The target is an anti-sigma factor antagonist from the Bacteroidota/Chlorobiota group: MKYEIEKNDLYYILTPSEEKIDSVVSPALKADLVTFDVEGAKNLIIDLKNVKFMDSSGISAILVGNRTFKDKNSSFIICNINDHINKILKISKLDTVLDILPSLQEAVDSIQLDEIERGML

The starting binder is a nanobody (VHH): QVQLQESGGGLVQAGGSLRLSCAASGYTLSIAVVGWYRQAPGKEREFVAAINWGDSTYYADSVKGRFTISRDNAKNTVYLQMNSLKPEDTAVYYCAAQNSLATPGKMYWGQGTQVTVSS

Computed backbone of the complex, before any changes:
């Protein structure tokens, strides 16, 4: 899967360059998400600004990433989804499972507050 | 409907003080982390200060010792006391609130209040 990655001590930002996240690219996406966790990514943002379509295999890869980060009490946020992807997630009620924010800036801001919340615990 | 409303901005001379307020309706700030962010024209929004529900406070390095965040739960309001203001503090100041345990993926923002510090 083609992507750009930004890494810092608080989070990774994965920006897929693919227009479709389907069965062709989903196995690679899933492997990358697991690799980022093993590398020590504290929190993950997936910026879907370039993605026009996502099928059930793409959604499954996203859910694996979500479980991987949430199981270690970390943030997993997707942002910049289009109307098509938003409808699919709502119909499947996955909008109640996934943290979906409208922009990359808001995702970054939310992670800063997430880390502050966790510092209390 | 959740609303956060900032107030207390304005024009002040360098070295002066302002107190910003963030009042909430439809949302209880005492169980949230509440943060202040600021954005100057042409720049990215940056973190300023935050207070958690246990009243622990956090500050950006650029404002430590000058700014103090506090909360009045009876008024459902968070304050930012800004002392020793500098021209570089000029920005629109926004409050934000979230509780990732109670409402995952919900982050609320105010509309912002302008702070202008003249030399």
């Amino acid at each position: 899967m083609k992507y750009e990655i930004e890494k810092n001590d608080l989070y990774y930002i994965l920006t897929p360059s693919e227009e479709k996240i389907d069965s062709v690219v989903s196995p690679a996406l899933k492997a990358d998400l697991v690799t980022f966790d093993v590398e020590g990514a504290k929190n993950l943002i997936i910026d879907l600004k370039n993605v026009k379509f996502m099928d059930s295999s793409g959604i499954s890869a996203i859910l694996v990433g979500n479980r991987t980060f949430k199981d270690k009490n970390s943030s997993f946020i997707i942002c910049n989804i289009n109307d098509h992807i938003n409808k699919i997630l709502k119909i499947s009620k996955l909008d109640t499972v996934l943290d979906i924010l409208p922009s990359l800036q808001e995702a970054v801001d939310s992670i800063q507050l997430d880390e502050i919340e966790r510092g209390m615990l | 409907q959740v609303q956060l409303q900032e107030s207390g901005g304005g024009l002040v001379q360098a070295g002066g003080s302002l107190r910003l307020s963030c009042a909430a309706s439809g949302y209880t700030l005492s169980i949230a982390v509440v943060g202040w962010y600021r954005q100057a024209p042409g720049k990215e929004r940056e973190f300023v200060a935050a207070i958690n529900w246990g009243d622990s406070t956090y500050y950006a390095d650029s404002v430590k010792g000058r700014f103090t965040i506090s909360r009045d739960n009876a008024k459902n309001t968070v304050y930012l006391q800004m002392n020793s203001l500098k021209p570089e503090d000029t920005a629109v100041y926004y409050c934000a609130a979230q509780n990732s345990l109670a409402t995952p993926g919900k982050m609320y923002w105010g509309q912002g209040t302008q702070v202008t510090v003249s030399s």

Residues are numbered sequentially along each chain, not by an antibody scheme. The site centres on a target helix where the hydrophobic Leu113 and Ile116 lie among Ser110 and the acidic Asp109, Asp114 and Glu117. A nearby target loop carries Asp99.

The nanobody covers the hydrophobic pair with residues that include Val33 of CDR1, Phe47 of the framework, and Ala50 and Tyr58 of CDR2. Its framework residues Tyr37, Arg45 and Trp109 gather around target Asp109, while CDR3 supplies hydrogen bonds and the packing of Met107.

All structures and outcomes here are computed rather than measured, and each change in binding reflects how a structure prediction model rates that variant's interface. Each trial mutates the incumbent, the best design so far, and is compared with it.

Trial 1 makes Ser100Arg/Gly105Arg in CDR3, and predicted affinity rises. Ser100 hydrogen-bonds to target Asp114 and Glu117, whereas Arg100 forms a salt bridge with Glu117 and a hydrogen bond to Asn73, though it lies near the target's like-charged Arg118. Gly105 offers only a backbone hydrogen bond to target Asp99. Arg105 forms salt bridges with Asp99 and Asp114, hydrogen-bonds to Ser110 and rests against Ile77 and Leu101. Long cationic side chains appear to suit this acidic surface, although the trial cannot divide the credit. The double mutant becomes the incumbent.

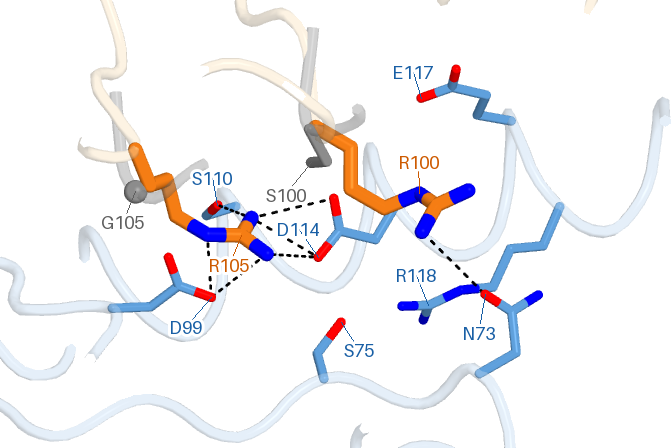
Ser100Arg/Gly105Arg near target Asn73, Asp99, Asp114 and Glu117, with old side chains in gray, new ones in orange and target residues in blue. These views use one predicted model apiece and draw its polar contacts as dashes; the discussion ignores those that don't recur across predictions.

Trial 2, Tyr58Leu in CDR2, leaves predicted binding about level. Leucine packs against target Ile116 as tyrosine does, though binder Phe47 loses its contact with that residue. The aromatic ring seems dispensable, but with nothing gained the incumbent keeps Tyr58.

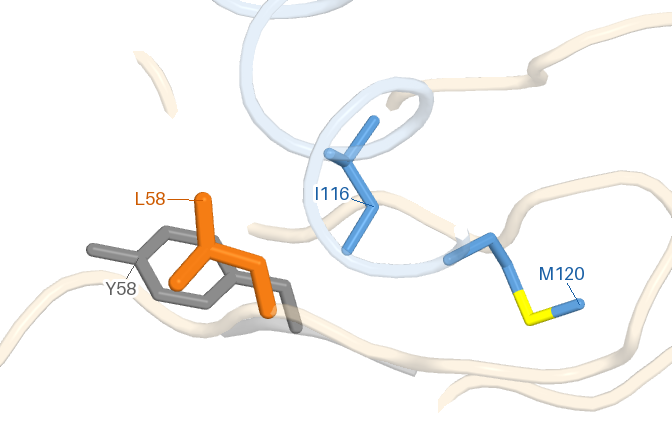
Tyr58Leu beside target Ile116 and Met120.

In trial 3, Arg105Asn is predicted to impair binding. The short, neutral amide hydrogen-bonds to the backbone of target Asp95 in place of arginine's salt bridges, packing and bond to Ser110. Binder Arg100 leaves target Glu117 and takes up Asp99, Ser110 and Asp114, but this does not make good the loss. The single mutation shows that Arg105 contributes in its own right, and it stays.

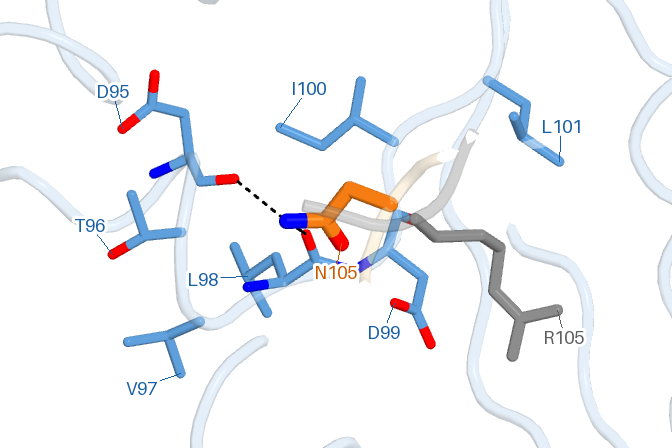
Arg105Asn against the target stretch from Asp95 to Leu101.

Trial 4 combines Thr57Ile/Arg105Ser and falls far behind in the prediction. Thr57, in CDR2, has no steady contact with the target, and the variant cannot be placed reliably enough to read new contacts. Losing the reach and charge of Arg105 is the likelier cause, though an effect of Ile57 cannot be excluded.

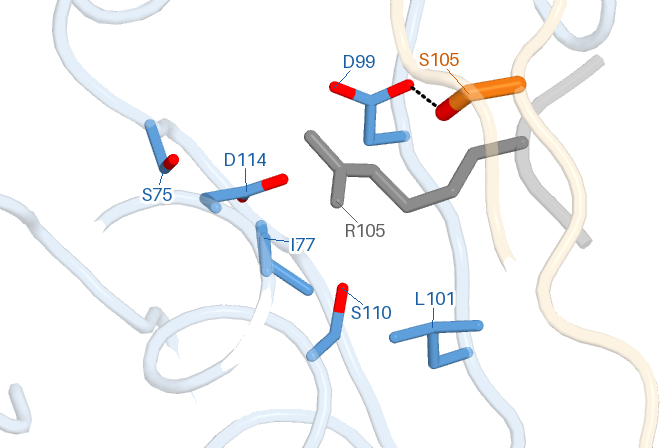
Arg105Ser with target Ile77, Asp99, Leu101, Ser110 and Asp114.

With Gln98Val in trial 5, predicted affinity falls steeply. This CDR3 glutamine hydrogen-bonds to target Asp114 and to both the side chain and backbone of Ser110, while packing against Ser110 and Leu113. No dependable pose emerges for the variant. Valine is short, branched near the backbone and nonpolar, so it may be unable either to keep those bonds or to replace them with packing.

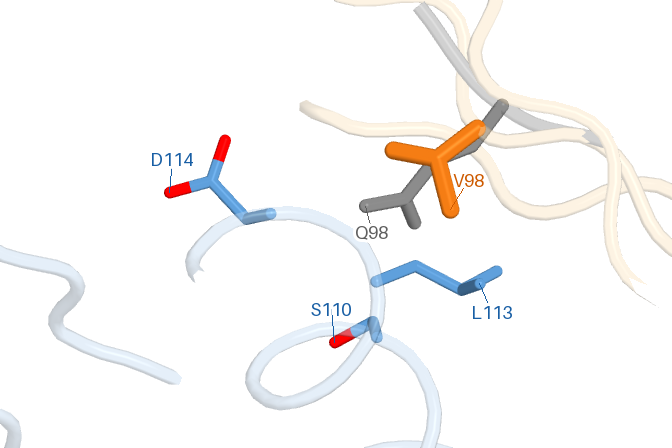
Gln98Val facing target Ser110, Leu113 and Asp114.

Trial 6 introduces Ala50Glu in CDR2 and underperforms badly in silico. The alanine methyl group sits against target Ile116. The variant's binding geometry is uncertain, but a plausible reading is that glutamate forces both bulk and charge into a close hydrophobic contact.

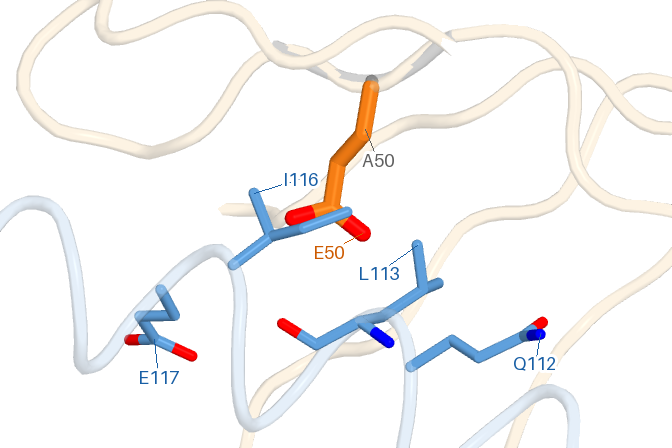
Ala50Glu, laid onto the incumbent's pose, near target Gln112, Leu113, Ile116 and Glu117.

Arg100Glu/Arg105Asn, in trial 7, is predicted to bind much more weakly. It removes both arginines that pair with target Asp99, Asp114 and Glu117, and the model finds no convincing arrangement for the complex. The setback is larger than with Arg105Asn alone, which suggests that Glu100 is repelled by the acidic surface, or that Arg100 is no longer there to cover for the other loss.

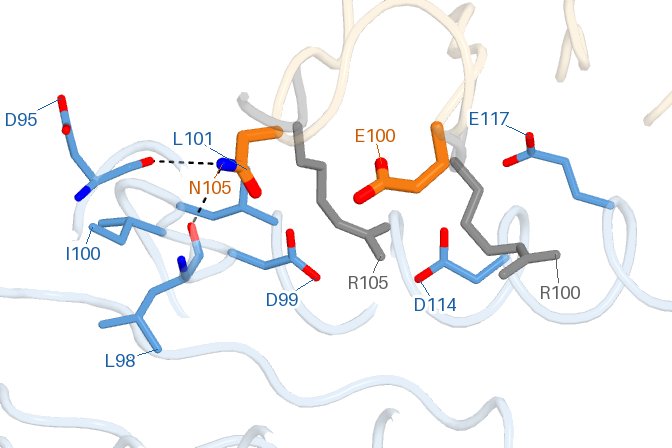
Arg100Glu/Arg105Asn with target Asp95, Asp99, Asp114 and Glu117.

Trial 8 tests Gly35Ile/Asn52Leu, and predicted affinity drops sharply. In the incumbent, Gly35 of CDR1 only grazes target Leu113, and Asn52 of CDR2 lies at the edge of contact with Glu117 and Met120. The variant has no trustworthy pose, and neither mutation can be singled out. A faint contact need not imply spare room, since glycine often sits where a side chain would not fit.

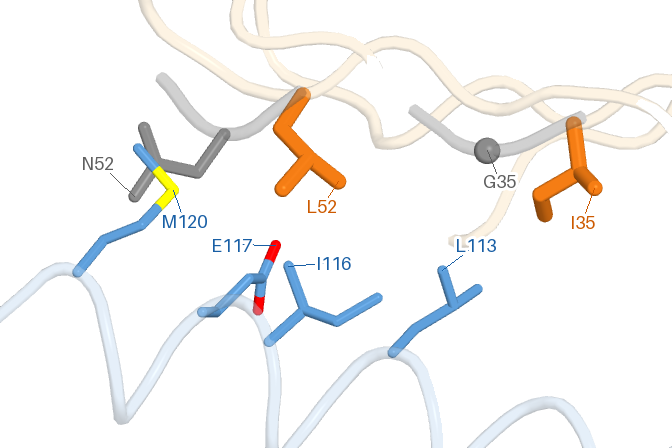
Gly35Ile/Asn52Leu near target Leu113, Ile116, Glu117 and Met120.

Trial 9 changes that glycine alone, as Gly35Asp, and comes out far behind in the prediction. The new contacts cannot be assigned, but the carboxylate would lie near the target's hydrophobic Leu113 and acidic Asp109. Lack of space would account for both substitutions at this position, with charge a possible further penalty here.

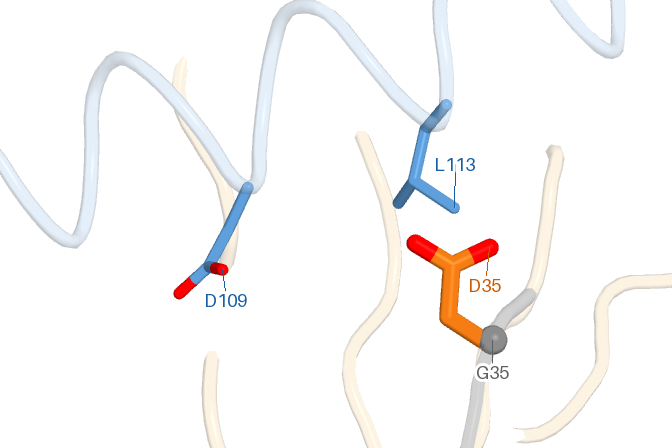
Gly35Asp, superimposed on the incumbent's pose, beside target Asp109 and Leu113.

In trial 10, Ala50Tyr is predicted to impair binding severely. A large ring replaces the methyl group that meets target Ile116, and the complex is no longer modelled with confidence. Since neutral tyrosine and charged glutamate both fare so poorly, size is the simplest shared explanation.

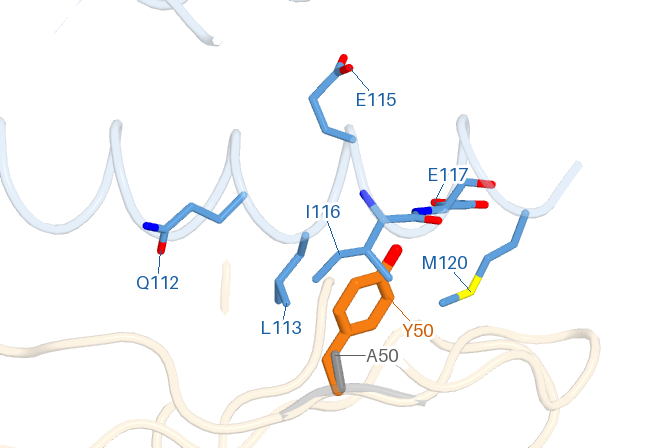
Ala50Tyr, placed on the incumbent's pose, among target Gln112, Leu113, Ile116 and Met120.

Trial 11, Val33Phe in CDR1, underperforms by a wide margin in silico. In the incumbent, valine packs against target Leu113, while phenylalanine also reaches Ile116, Glu117 and Met120. These added contacts do not explain the result. The ring may be too bulky for the surfaces to settle together well.

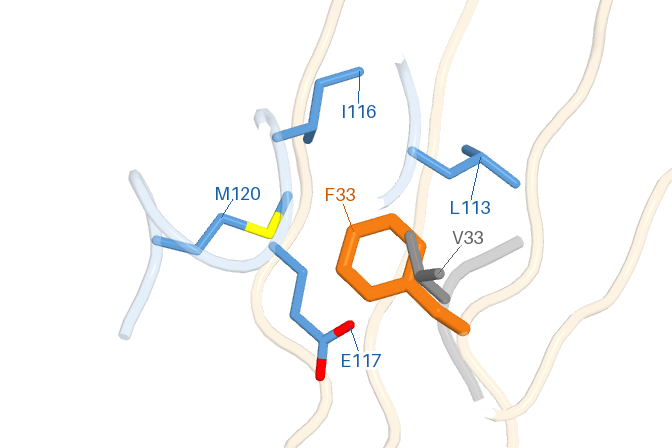
Val33Phe against target Leu113, Ile116, Glu117 and Met120.

Trial 12 pairs Gln98Asn/Arg105His, and predicted affinity falls a long way. Asn98 still meets target Leu113 and Asp114 but loses Ser110. His105 hydrogen-bonds to target Ser110 and, through its backbone, to Asp99, yet lacks the salt bridges and the packing against Ile77 and Leu101. Among other shifts, binder Ala50 parts from target Ile116. Both replacements are shorter, and histidine is mostly neutral, so either could contribute.

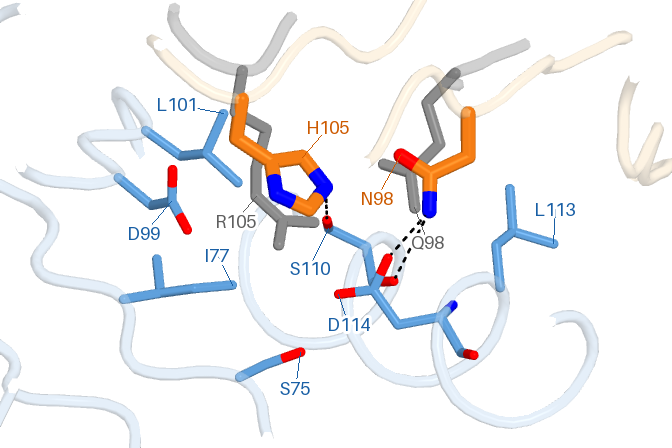
Gln98Asn/Arg105His with target Asp99, Ser110, Leu113 and Asp114.

Trial 13 makes Trp53Thr in CDR2, and the variant is predicted to bind more tightly. Tryptophan hydrogen-bonds to target Glu117, whereas threonine does so through both side chain and backbone and also packs against it. Nearby, binder Asn52 gains a hydrogen bond to the backbone of target Ile116. Binder Val33 and Phe47 add contacts with target Ile116 and Gln112 respectively, while Arg45 loses its contact with Gln105. The smaller residue probably lets CDR2 sit closer to the helix. Thr53 joins the two arginines in the new incumbent.

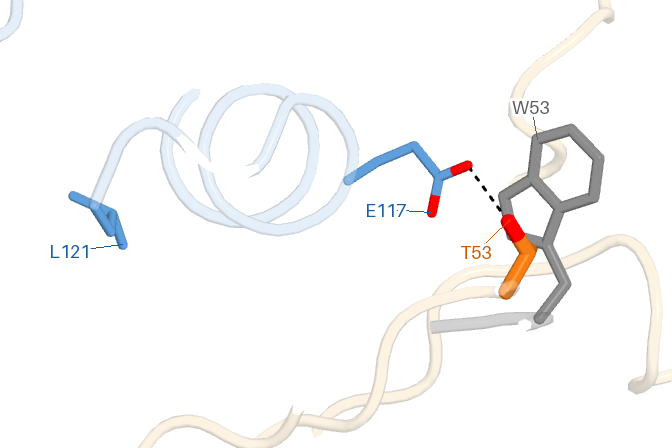
Trp53Thr beside target Glu117 and Leu121.

Asn52Val/Gln98Asn, in trial 14, comes out behind in the prediction. Val52 still touches target Ile116 but gives up the hydrogen bond to its backbone and the contact with Glu117. Binder Thr53 also loses part of its hold on Glu117. Asn98 keeps most of glutamine's contacts, missing only the bond to the backbone of target Ser110. A looser CDR2 and a shorter reach from CDR3 may both matter.

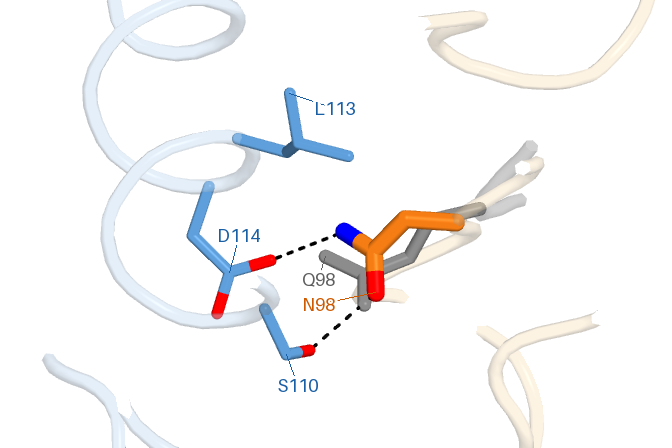
Gln98Asn facing target Ser110, Leu113 and Asp114.

Trial 15 brings Tyr58Gln/Gln98Met, with predicted affinity essentially unchanged. Gln58 preserves tyrosine's packing against target Ile116 and Leu121 and adds a hydrogen bond to the Leu121 backbone. Met98 loses glutamine's hydrogen bonds but lies against target Ser110, Leu113 and Asp114. Binder Arg100 switches its salt bridge from target Glu117 to Asp114, and Arg105 loses its bridge to Asp99. Gains may offset losses, but the contrast with valine suggests that length and packing at position 98 can stand in for polarity. The incumbent is retained.

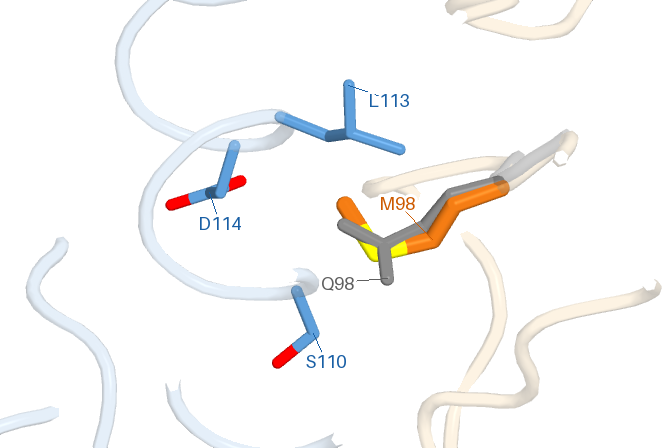
Gln98Met alongside target Ser110, Leu113 and Asp114.

In trial 16, Asn52Tyr is predicted to bind far more weakly. Tyrosine hydrogen-bonds to the backbone of target Leu113 instead of Ile116 and extends its packing to Met120. Meanwhile binder Val33 loses target Ile116 and Glu117, and binder Ala50 loses Ile116. The ring seems to make its contacts at its neighbours' expense.

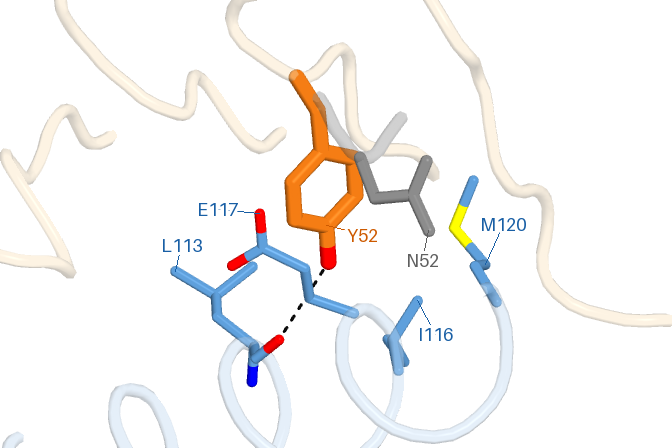
Asn52Tyr among target Leu113, Ile116, Glu117 and Met120.

Trial 17, Pro104Tyr in CDR3, underperforms in silico. Proline rests against target Thr96, while tyrosine finds no steady partner. Besides that lost contact, removing the rigid proline ring may loosen the loop that presents Arg105.

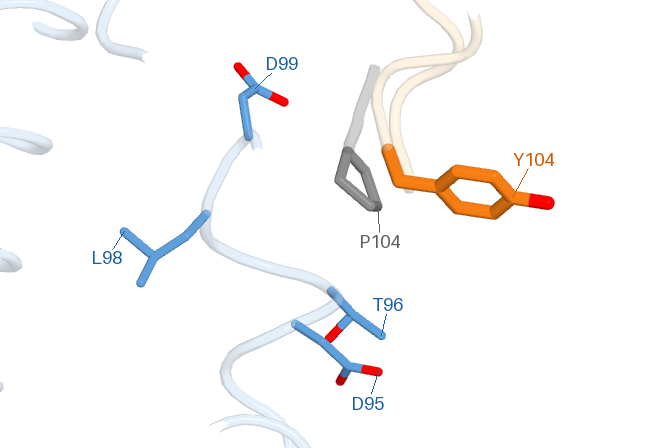
Pro104Tyr near target Asp95, Thr96, Leu98 and Asp99.

Trial 18 makes Ala50Tyr/Tyr58Ile, and predicted affinity falls heavily. Both original residues contact target Ile116, with Tyr58 also reaching Leu121, and the variant yields no reliable geometry. Crowding at position 50 is the likely cause, since Ala50Tyr alone is similarly costly and position 58 accepts leucine, although Ile58 is not tested separately.

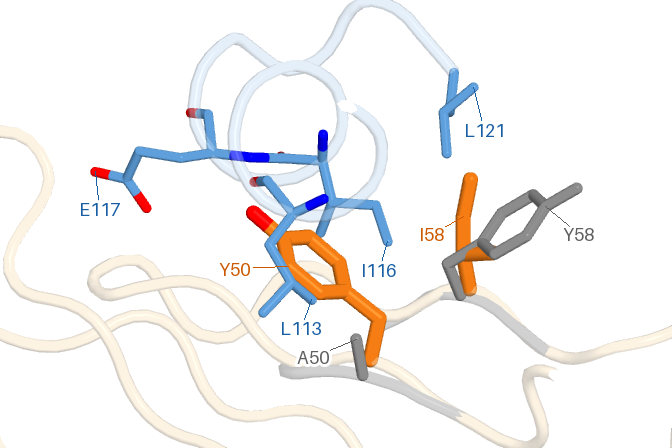
Ala50Tyr/Tyr58Ile, laid onto the incumbent's pose, with target Leu113, Ile116, Glu117 and Leu121.

The highest-ranked design in the series is that of trial 13, carrying Trp53Thr/Ser100Arg/Gly105Arg. It far outperforms the start in silico, and its interface is modelled with moderate confidence.

Its sequence is: QVQLQESGGGLVQAGGSLRLSCAASGYTLSIAVVGWYRQAPGKEREFVAAINTGDSTYYADSVKGRFTISRDNAKNTVYLQMNSLKPEDTAVYYCAAQNRLATPRKMYWGQGTQVTVSS

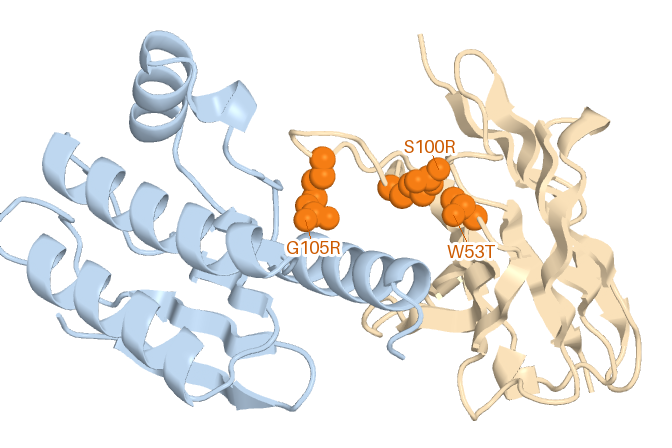
The whole final complex, with the target in pale blue, the binder in pale orange and the side chains of Trp53Thr/Ser100Arg/Gly105Arg as orange spheres.

Against this target, the predictions favor a binder that brings long, positive side chains to the acidic residues and keeps a close fit over Leu113 and Ile116. Arginine at binder position 105 spans target Asp99 and Asp114, supported by Arg100 at Glu117 and by the adjacent Pro104. Position 98 appears to need the length to lie along target Ser110, Leu113 and Asp114. Glutamine serves, as does methionine when accompanied by Gln58. Framework Tyr37, Arg45 and Trp109 meet target Asp109, and binder Phe47 and Met107 add packing, but these positions are untested.

In CDR1 and CDR2, the predictions favor compact residues: Val33, Gly35 and Ala50 over the hydrophobic pair, and the polar Asn52 and Thr53 for hydrogen bonds to the target's Ile116 backbone and Glu117. Binder position 58 is more tolerant, with the accepted side chains all keeping contact with Ile116. The changes to avoid are aromatic rings at binder positions 33, 50, 52 and 104, acids at 35, 50 and 100, and shorter side chains at 98 and 105.